# Fitting a helical minibinder to a Lachancea protein

An oily protein surface is awkward to cover when charged groups run through it. The site considered here, on LADA_0C01354g1_1 from Lachancea, mixed leucines, isoleucines and a tryptophan with arginines, lysines and acidic residues. A binder had to bury the nonpolar parts without stranding those charges away from water. All structures and outcomes below are model predictions, and experiments might show different effects on binding.

The target sequence, possibly one domain of the full protein: MINEELLRELENIDRIHYKSLWLDAADDLDNKLLELFSFGKVQDASNIDINDFTHLMWRKLKRLTLLDLCCRKRTLTVEEIRTKCGLQNSIEADQLLMSIGTWVEFSIDQVSGEICILQCHEHRDVYNGEKSLKFVTVENSGRTILEDLRKWKTKLTCEL

The starting 66-residue minibinder: SKGMTPEERKRYNRRIIEEHALEKKWLLSRVKLYARDPKDRKEVKETVEEFLEAYKNFLAVVRKLS

Here is the predicted structure of the unmutated complex.
């Protein structure tokens, strides 16, 4: 059963950052939930042994998953958003994208339908190894960014 | 399928330069946000410098061909 005070925070539409709560979490369930909402994605929720994510918790996790995508890639497709955020159709993907409009500036190419991320005003919690992760694999980390830079360096060299 | 005129080549090279400039800005902004562990500071600096050198060399070559 989820702690009521924690539940209120995980359902808070405006909250983005859960890392400070994660660092202070003593209870095992609280720790897993806060790891998920700090660093995880919709796909990681199956690793928590709890049946009763509320509708608002799922909404929050989907919004955080999309923010993570927007901070990771400069261009996205509606299908990519739909699949990565666990949505049923393109209408839900459009609604989710519009729901984070205060966090992320984007434009939609009217011909291709691609979503171009112009600027992220917000970002997710940054994991710096403060304590071990139980189940989440972090995709937006300092290590993955350095790997991306190295990949692009190689690409630029090979294109000559 | 690759029979570009000189003018088509010039426009193509300009588009590549523009796209790569956007990608560079995006990548560096992500470094600023996510690569903040003090233990990695030297590696981050070196990786960014190597990337910027490669980017500069790429631009010099493409601009010469344009």
């Amino acid at each position: 059963m989820i702690n009521e005070e924690l539940l209120r925070e995980l359902e808070n539409i405006d909250r983005i950052h859960y890392k400070s709560l994660w660092l202070d979490a003593a209870d095992d369930l609280d720790n897993k939930l806060l790891e998920l909402f700090s660093f995880g994605k919709v796909q990681d929720a199956s690793n928590i042994d709890i049946n009763d994510f509320t509708h608002l918790m799922w909404r929050k996790l989907k919004r955080l998953t999309l923010l993570d995508l927007c901070c990771r890639k400069r261009t996205l497709t509606v299908e990519e958003i739909r699949t990565k955020c666990g949505l049923q159709n393109s209408i839900e993907a459009d609604q989710l994208l519009m729901s984070i409009g205060t966090w992320v500036e984007f434009s939609i190419d009217q011909v291709s339908g691609e979503i171009c991320i112009l600027q992220c005003h917000e970002h997710r919690d940054v994991y710096n190894g403060e304590k071990s992760l139980k189940f989440v694999t972090v995709e937006n980390s300092g290590r993955t960014i350095l790997e991306d830079l190295r990949k692009w360096k190689t690409k630029l060299t090979c294109e000559l | 399928s690759k029979g570009m005129t000189p003018e088509e080549r010039k426009r193509y090279n300009r588009r590549i330069i523009e796209e790569h400039a956007l990608e560079k800005k995006w990548l560096l902004s992500r470094v600023k946000l996510y690569a903040r562990d003090p233990k990695d500071r030297k590696e981050v600096k070196e990786t960014v410098e190597e990337f910027l050198e490669a980017y500069k060399n790429f631009l010099a070559v493409v601009r010469k061909l344009s």

The binder laid two helices across the site. The first reached from the target's Glu159 past Trp152 and Arg74 to His123, while the second followed the target helix bearing Leu146, Leu149 and Leu156. A script chose the mutations, all in the binder, and each mutant was compared with the parent sequence, meaning the best design up to that point.

## Phe51Tyr

Phe51, on the binder's second helix, rested against the target's Leu149, Trp152 and Leu156. With tyrosine there, the mutant ranked higher and became the parent sequence.

The ring kept those neighbors and added target Lys153, while binder Ser29, farther away, gained a hydrogen bond to the backbone of target Cys120. Tyrosine may suit a nonpolar patch with a charged rim, although its hydroxyl showed no hydrogen bond to the target.

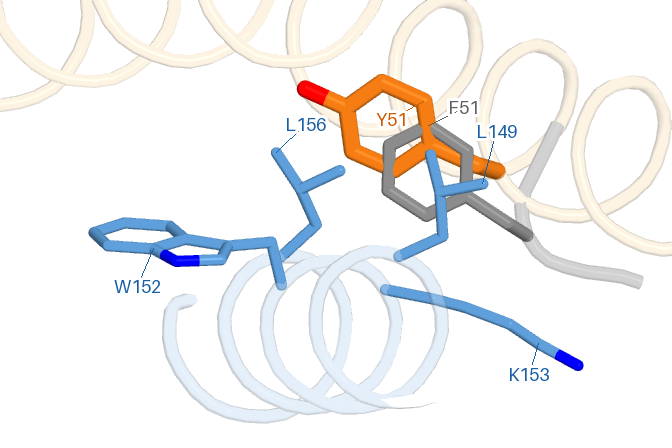
Phe51Tyr beside target Leu149, Trp152, Lys153 and Leu156, with the old side chain gray, the new one orange and target residues blue. Dashes in these pictures mark polar contacts in a single prediction; a bond that most other predictions lack is treated as absent in the text.

## Trp26Ile

On the first helix, Trp26 covered the target's Arg72, Lys73, Arg74 and Ile117 and hydrogen-bonded to the backbone of Cys70. Isoleucine made binding far less likely, by the model.

Ile26 only grazed Arg74. A short, branched side chain probably could not replace a broad ring lying across the hydrocarbon stems of these basic residues.

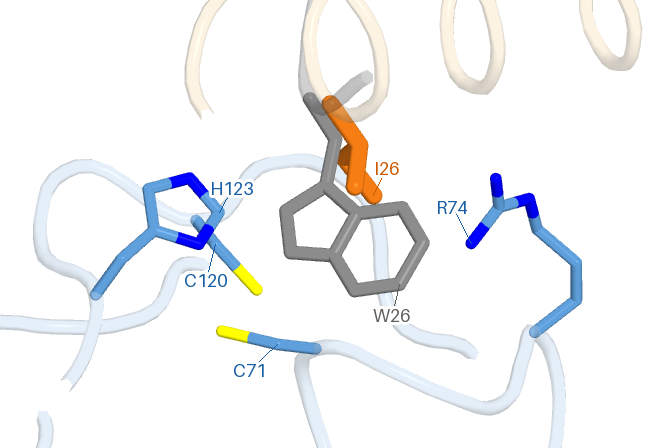
Trp26Ile with target Cys71, Arg74, Cys120 and His123, the old binder superimposed on the new pose.

## Phe58Leu

Toward the end of the second helix, Phe58 touched the target's Leu156 and Leu160. The leucine mutant ranked lower.

Leu58 reached the same residues, so the contacts alone did not explain the drop. The smaller side chain may have covered them less completely.

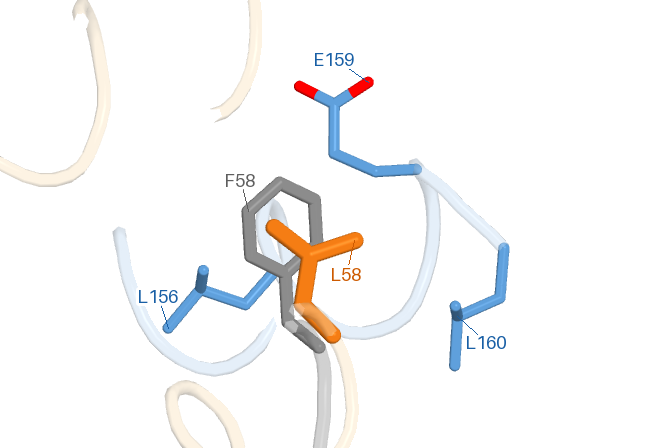
Phe58Leu near target Leu156, Glu159 and Leu160.

## Tyr12Phe + Glu23Ile

Both positions lay on the first helix. Tyr12 had no consistent target partner, whereas Glu23 formed a salt bridge with the target's Arg74 and a hydrogen bond with its Trp152. Together, the mutations lowered the ranking.

Phe12 stayed clear of the target, and Ile23 touched both old partners without bonding to either. Losing those polar interactions was a plausible cause, though this pair could not isolate it.

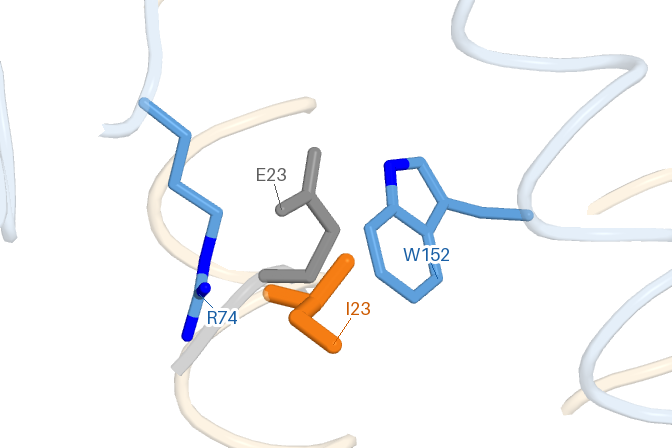
Glu23Ile between target Arg74 and Trp152.

## Tyr12Leu + Glu23Gln

This mutant changed the same positions, the unengaged Tyr12 and the Glu23 that linked target Arg74 and Trp152. It ranked about level with the parent sequence, which was retained.

Leu12 found no lasting contact. Gln23 hydrogen-bonded to Arg74 and still lay against Trp152, suggesting that a neutral polar group could stand in for the charge.

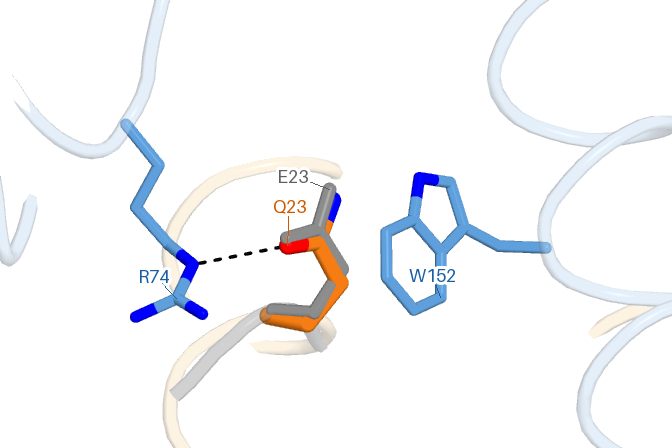
Glu23Gln with target Arg74 and Trp152.

## Lys25Arg + Tyr51Phe

Lys25, on the first helix, touched the target's Gln119, and Tyr51 sat among its Leu149, Trp152, Lys153 and Leu156. By the model, this mutant was much less likely to bind.

Arg25 had no regular partner, Phe51 lost Lys153, and binder Ser29 gave up its bond to the target backbone. The result agreed with the earlier preference for tyrosine, but Arg25 may have shared in the decline.

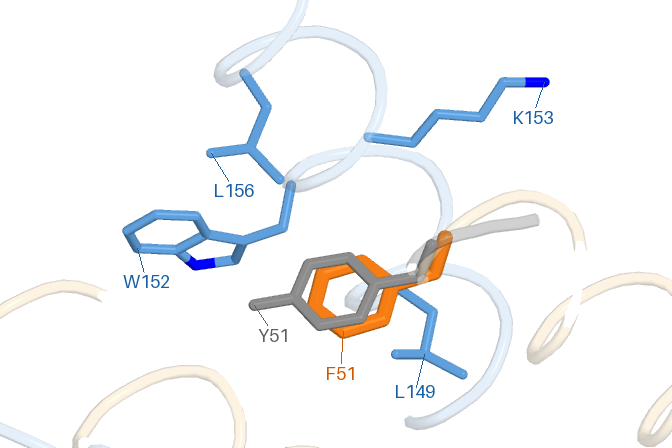
Tyr51Phe against target Leu149, Trp152, Lys153 and Leu156.

## Tyr34Phe

At the end of the first helix, Tyr34 nestled among the target's Cys71, His123, Val126, Asn140 and Ile145. Removing its hydroxyl gave a lower ranking.

Phe34 retained only Ile145. The hydroxyl probably helped seat the ring in this partly polar pocket, an illustration of how much can depend on one oxygen atom.

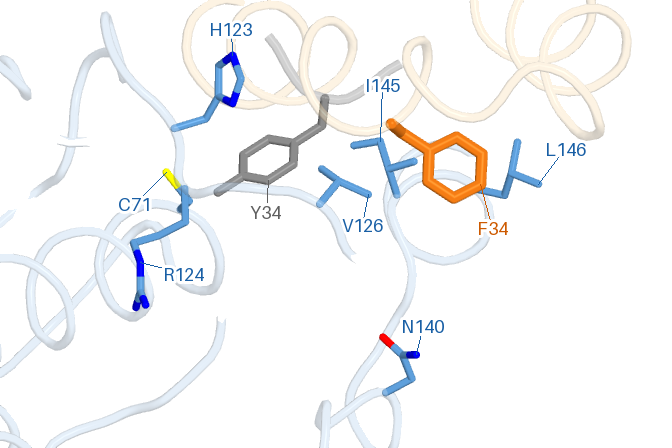
Tyr34Phe amid target Cys71, His123, Arg124, Val126, Asn140, Ile145 and Leu146.

## Glu23Phe

Here Glu23, the partner of target Arg74 and Trp152, was replaced on its own. The phenylalanine mutant ranked far below the parent sequence.

Its ring touched both residues, but the salt bridge and hydrogen bond disappeared. Set beside the tolerated glutamine, this suggested that the spot favored a hydrogen-bond acceptor over added nonpolar bulk.

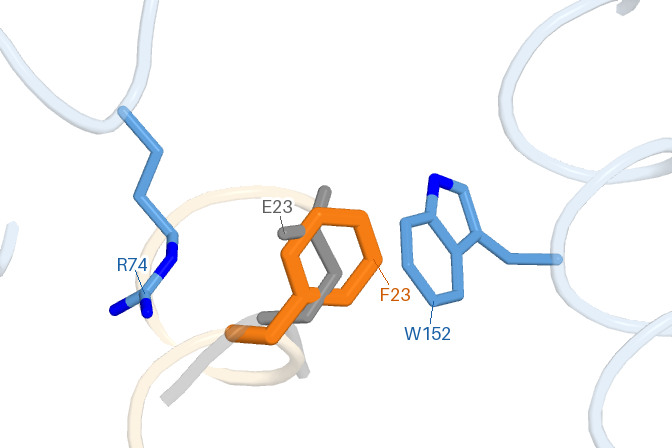
Glu23Phe next to target Arg74 and Trp152.

## Trp26Asp + Tyr51Leu

These mutations replaced an aromatic residue on each helix: Trp26, over target Arg72 to Arg74 and Ile117, and Tyr51, beside target Trp152 and its neighbors. Binding became far less likely, by the model.

The binder could not be placed reliably, so no new contacts could be read. Aspartate might seem a natural match for a basic loop, but removing both rings may have cost too much buried surface.

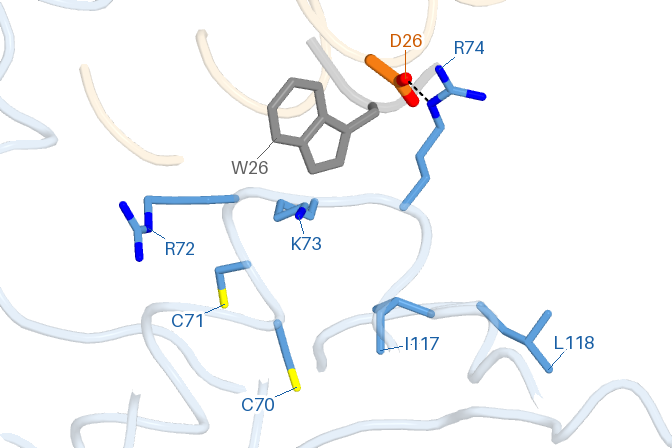
Trp26Asp with target Cys70, Cys71, Arg72, Lys73, Arg74, Ile117 and Leu118.

## Tyr51Arg

Tyr51 spanned the target's Leu149, Trp152, Lys153 and Leu156. Arginine in its place ranked lower.

Arg51 hydrogen-bonded to the backbone of Leu149, but it lost Leu156 and brought a positive charge close to Lys153. Repulsion and poorer coverage of the nonpolar patch probably outweighed the new bond.

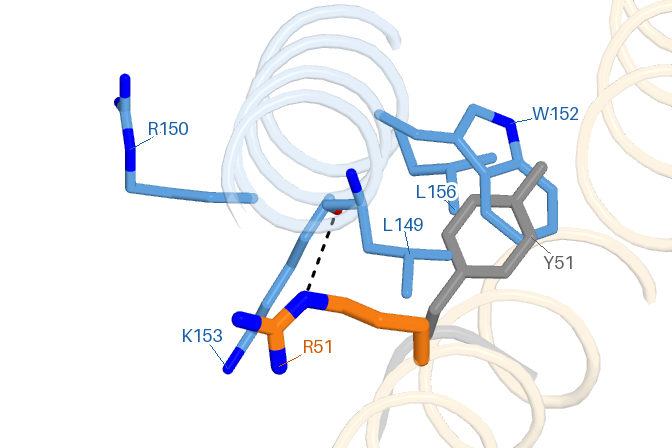
Tyr51Arg among target Leu149, Arg150, Trp152, Lys153 and Leu156.

## Ser29Ile + Leu33Ser

On the first helix, Ser29 touched target Gln119 and bonded to the backbone of Cys120, while Leu33 lay along target Cys120 to His123. Changing both brought a large fall in rank.

Each new side chain reached only His123, and binder Trp26 and Arg30 lost their hydrogen bonds to the target backbone. This stretch of helix seemed less well seated, though either mutation could have been responsible.

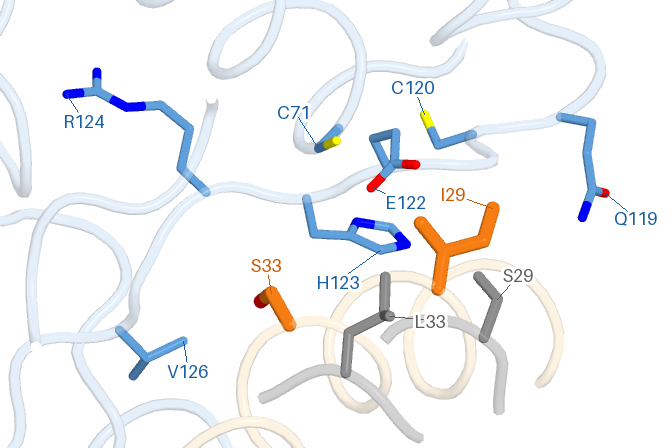
Ser29Ile and Leu33Ser with target Cys71, Gln119, Cys120, Glu122, His123, Arg124 and Val126.

## Leu22Ile + Phe58Tyr

Leu22, on the first helix, leaned on the target's Arg74, and Phe58 met its Leu156 and Leu160. The model judged the double mutant less likely to bind.

Both replacements kept the same partners, leaving no clear explanation. Isoleucine is less comfortable in a helix than leucine, and a hydroxyl may be unwelcome beside leucines, but neither idea was tested separately.

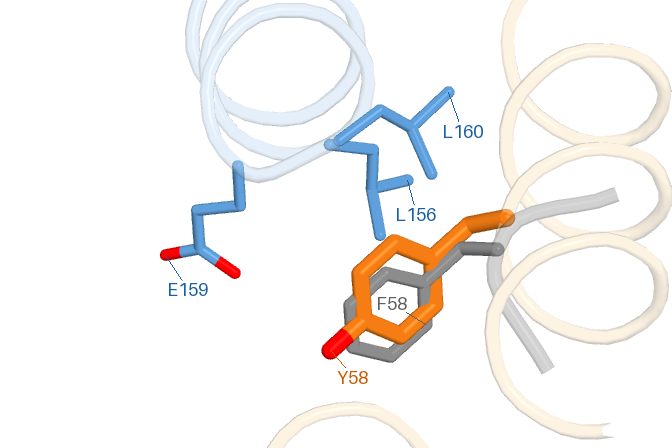
Phe58Tyr beside target Leu156, Glu159 and Leu160.

## Leu22Gln

This time Leu22, which rested on target Arg74, was changed alone. Glutamine sent the ranking down sharply.

Gln22 scarcely reached Arg74, and binder Trp26 lost its hydrogen bond to the target's Cys70 backbone. Leucine's nonpolar shape may have supported both the arginine's stem and the ring one helical turn away.

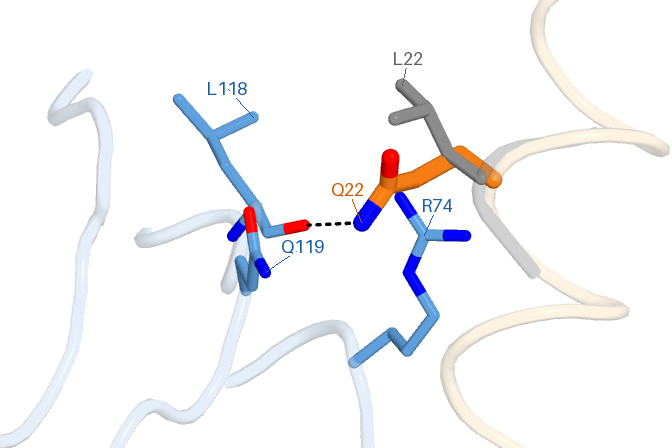
Leu22Gln with target Arg74, Leu118 and Gln119, the old binder overlaid on the new pose.

## Glu23Tyr + Glu50Lys

Each of these glutamates formed a salt bridge, Glu23 with target Arg74 and Glu50, on the second helix, with target Lys153. The mutant ranked below the parent sequence.

Tyr23 still touched Arg74 and Trp152, and Lys50 touched Lys153, but both bridges were gone, as was the hydrogen bond to Trp152. Weaker pairing with the target's positive charges was a likely reason, with each mutation's share unknown.

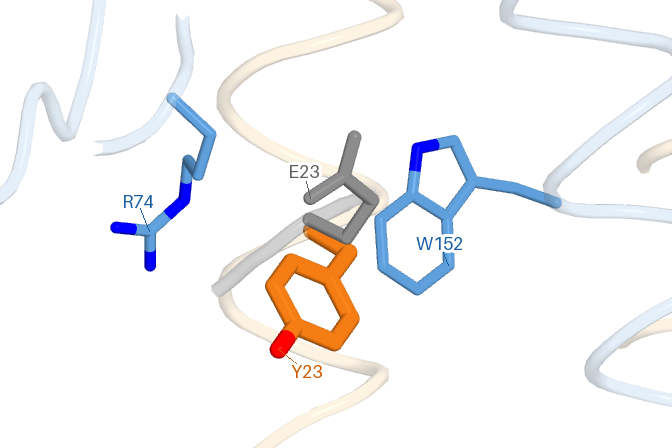
Glu23Tyr near target Arg74 and Trp152.

## Lys25Val + Leu27Pro

Within the first helix, Lys25 contacted target Gln119 and Leu27 fitted against target Leu149 and Trp152. With valine and proline in these places, the mutant was far less likely to bind, by the model.

Neither new residue held on to the target, and the binder settled in a different position. Proline lacks the backbone hydrogen that a helix needs, making it the likelier cause, although valine is also a poor helix former.

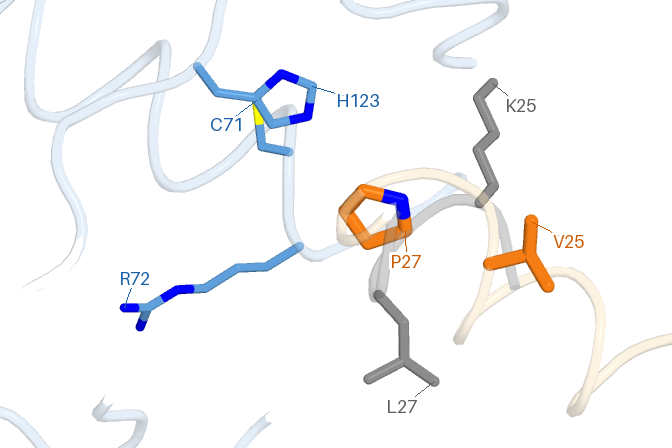
Lys25Val and Leu27Pro with target Cys71, Arg72 and His123, the old binder aligned to the new pose.

## Val31Trp

Val31, also on the first helix, was tucked against the target's Ile145 and Leu149. The tryptophan mutant ranked lower.

Despite its size, Trp31 lost Leu149 and only brushed Ile145. The space was probably too tight for such a large ring.

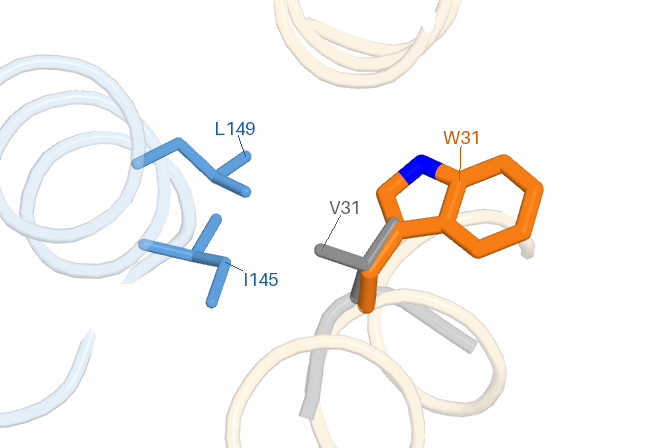
Val31Trp by target Ile145 and Leu149.

## Trp26Phe + Pro38Ser

Trp26 lay over target Arg72 to Arg74 and Ile117 and bonded to the Cys70 backbone. Pro38, in the loop between the binder's helices, had no persistent target contact. This mutant ranked higher and took over as the parent sequence.

Phe26 gave up the hydrogen bond but kept the other partners and added Cys71, while Ser38 lightly touched target Val126, Asn128 and Gly142. Given the isoleucine result, an aromatic face seemed to matter more at position 26 than that bond. The gain could have come from the smaller ring, a more flexible loop or both.

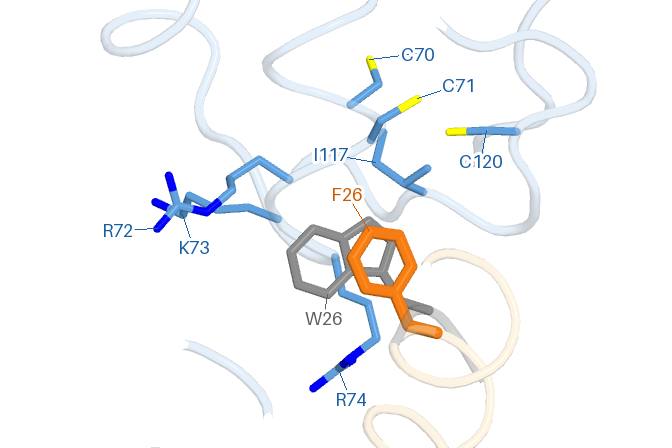
Trp26Phe against target Cys70, Cys71, Arg72, Lys73, Arg74, Ile117 and Cys120.

## Glu23Lys

In the new parent sequence, Glu23 still paired with target Arg74 and hydrogen-bonded to Trp152. Reversing its charge made the mutant much less likely to bind, by the model.

Lys23 lay against Trp152 but lost Arg74 altogether. Lysine's charged amine cannot accept a hydrogen bond and would be repelled by arginine, which fitted the pattern at this position.

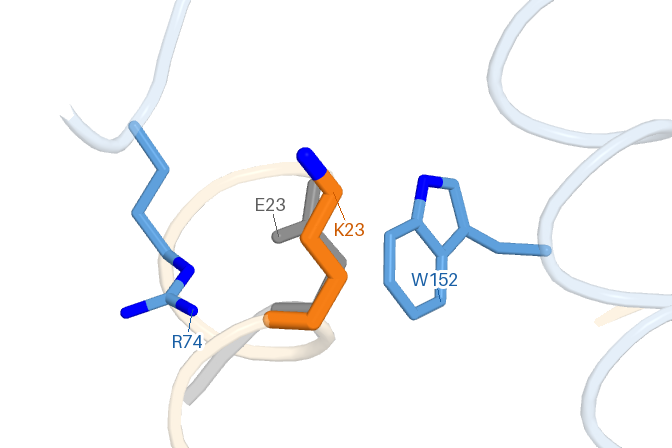
Glu23Lys with target Arg74 and Trp152.

## Asp37Asn + Leu65Lys

Asp37, in the binder's loop, used its backbone to hydrogen-bond with target Asn128. Leu65, near the end of the second helix, had no stable target contact. The ranking was essentially unchanged, and the mutations were not carried forward.

Asn37 kept the backbone bond and touched target Val126, while Lys65 just skimmed target Leu160. Neither original side chain appeared to contribute much at the interface.

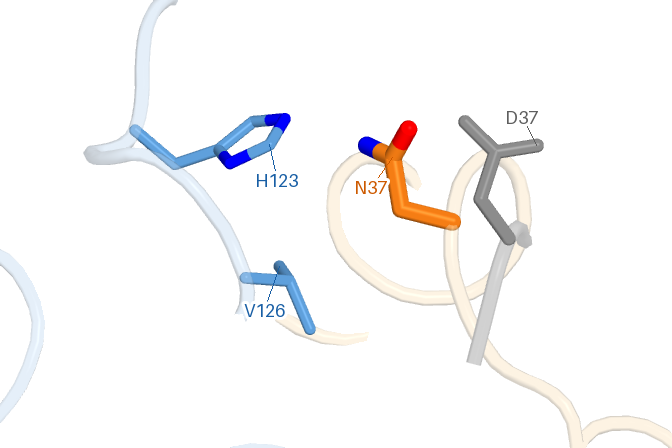
Asp37Asn near target His123 and Val126.

## What this target wants from a binder

The best design carried Trp26Phe + Pro38Ser + Phe51Tyr. It ranked far above the starting design, and its interface was predicted with confidence.

Its sequence: SKGMTPEERKRYNRRIIEEHALEKKFLLSRVKLYARDSKDRKEVKETVEEYLEAYKNFLAVVRKLS

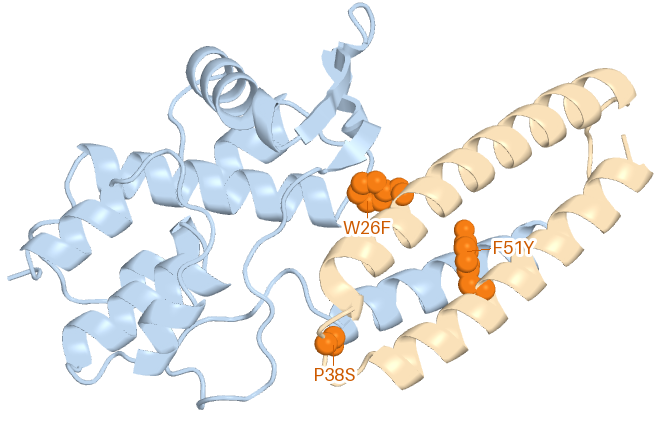
The whole final complex, with the target pale blue, the binder pale orange and side chains that differ from the start shown as orange spheres.

The predictions favored aromatic side chains at binder positions 26, 34, 51 and 58. Phenylalanine or tryptophan suited position 26, over the target's Arg72 to Arg74. Tyrosine was preferred at 34 and 51, where nonpolar surface met polar neighbors, and phenylalanine at 58, beside target Leu156. Around these rings, the model favored leucine at 22 and a compact valine at 31. Leu27 and Leu33 also looked worth keeping, though they were changed only alongside other mutations.

Binder position 23 appeared to need a hydrogen-bond acceptor facing target Arg74, with glutamate retained and glutamine tolerated. The final model also paired binder Glu19, Asp40, Glu43 and Glu50 with the target's basic residues, and binder Arg30 with target Asp148, although none of these was tested alone.

The predictions argued against a positive charge at 23 or 51, nonpolar replacements at 23, smaller aliphatic residues at 26 or 58, extra bulk at 31 and, less directly, proline within the first helix.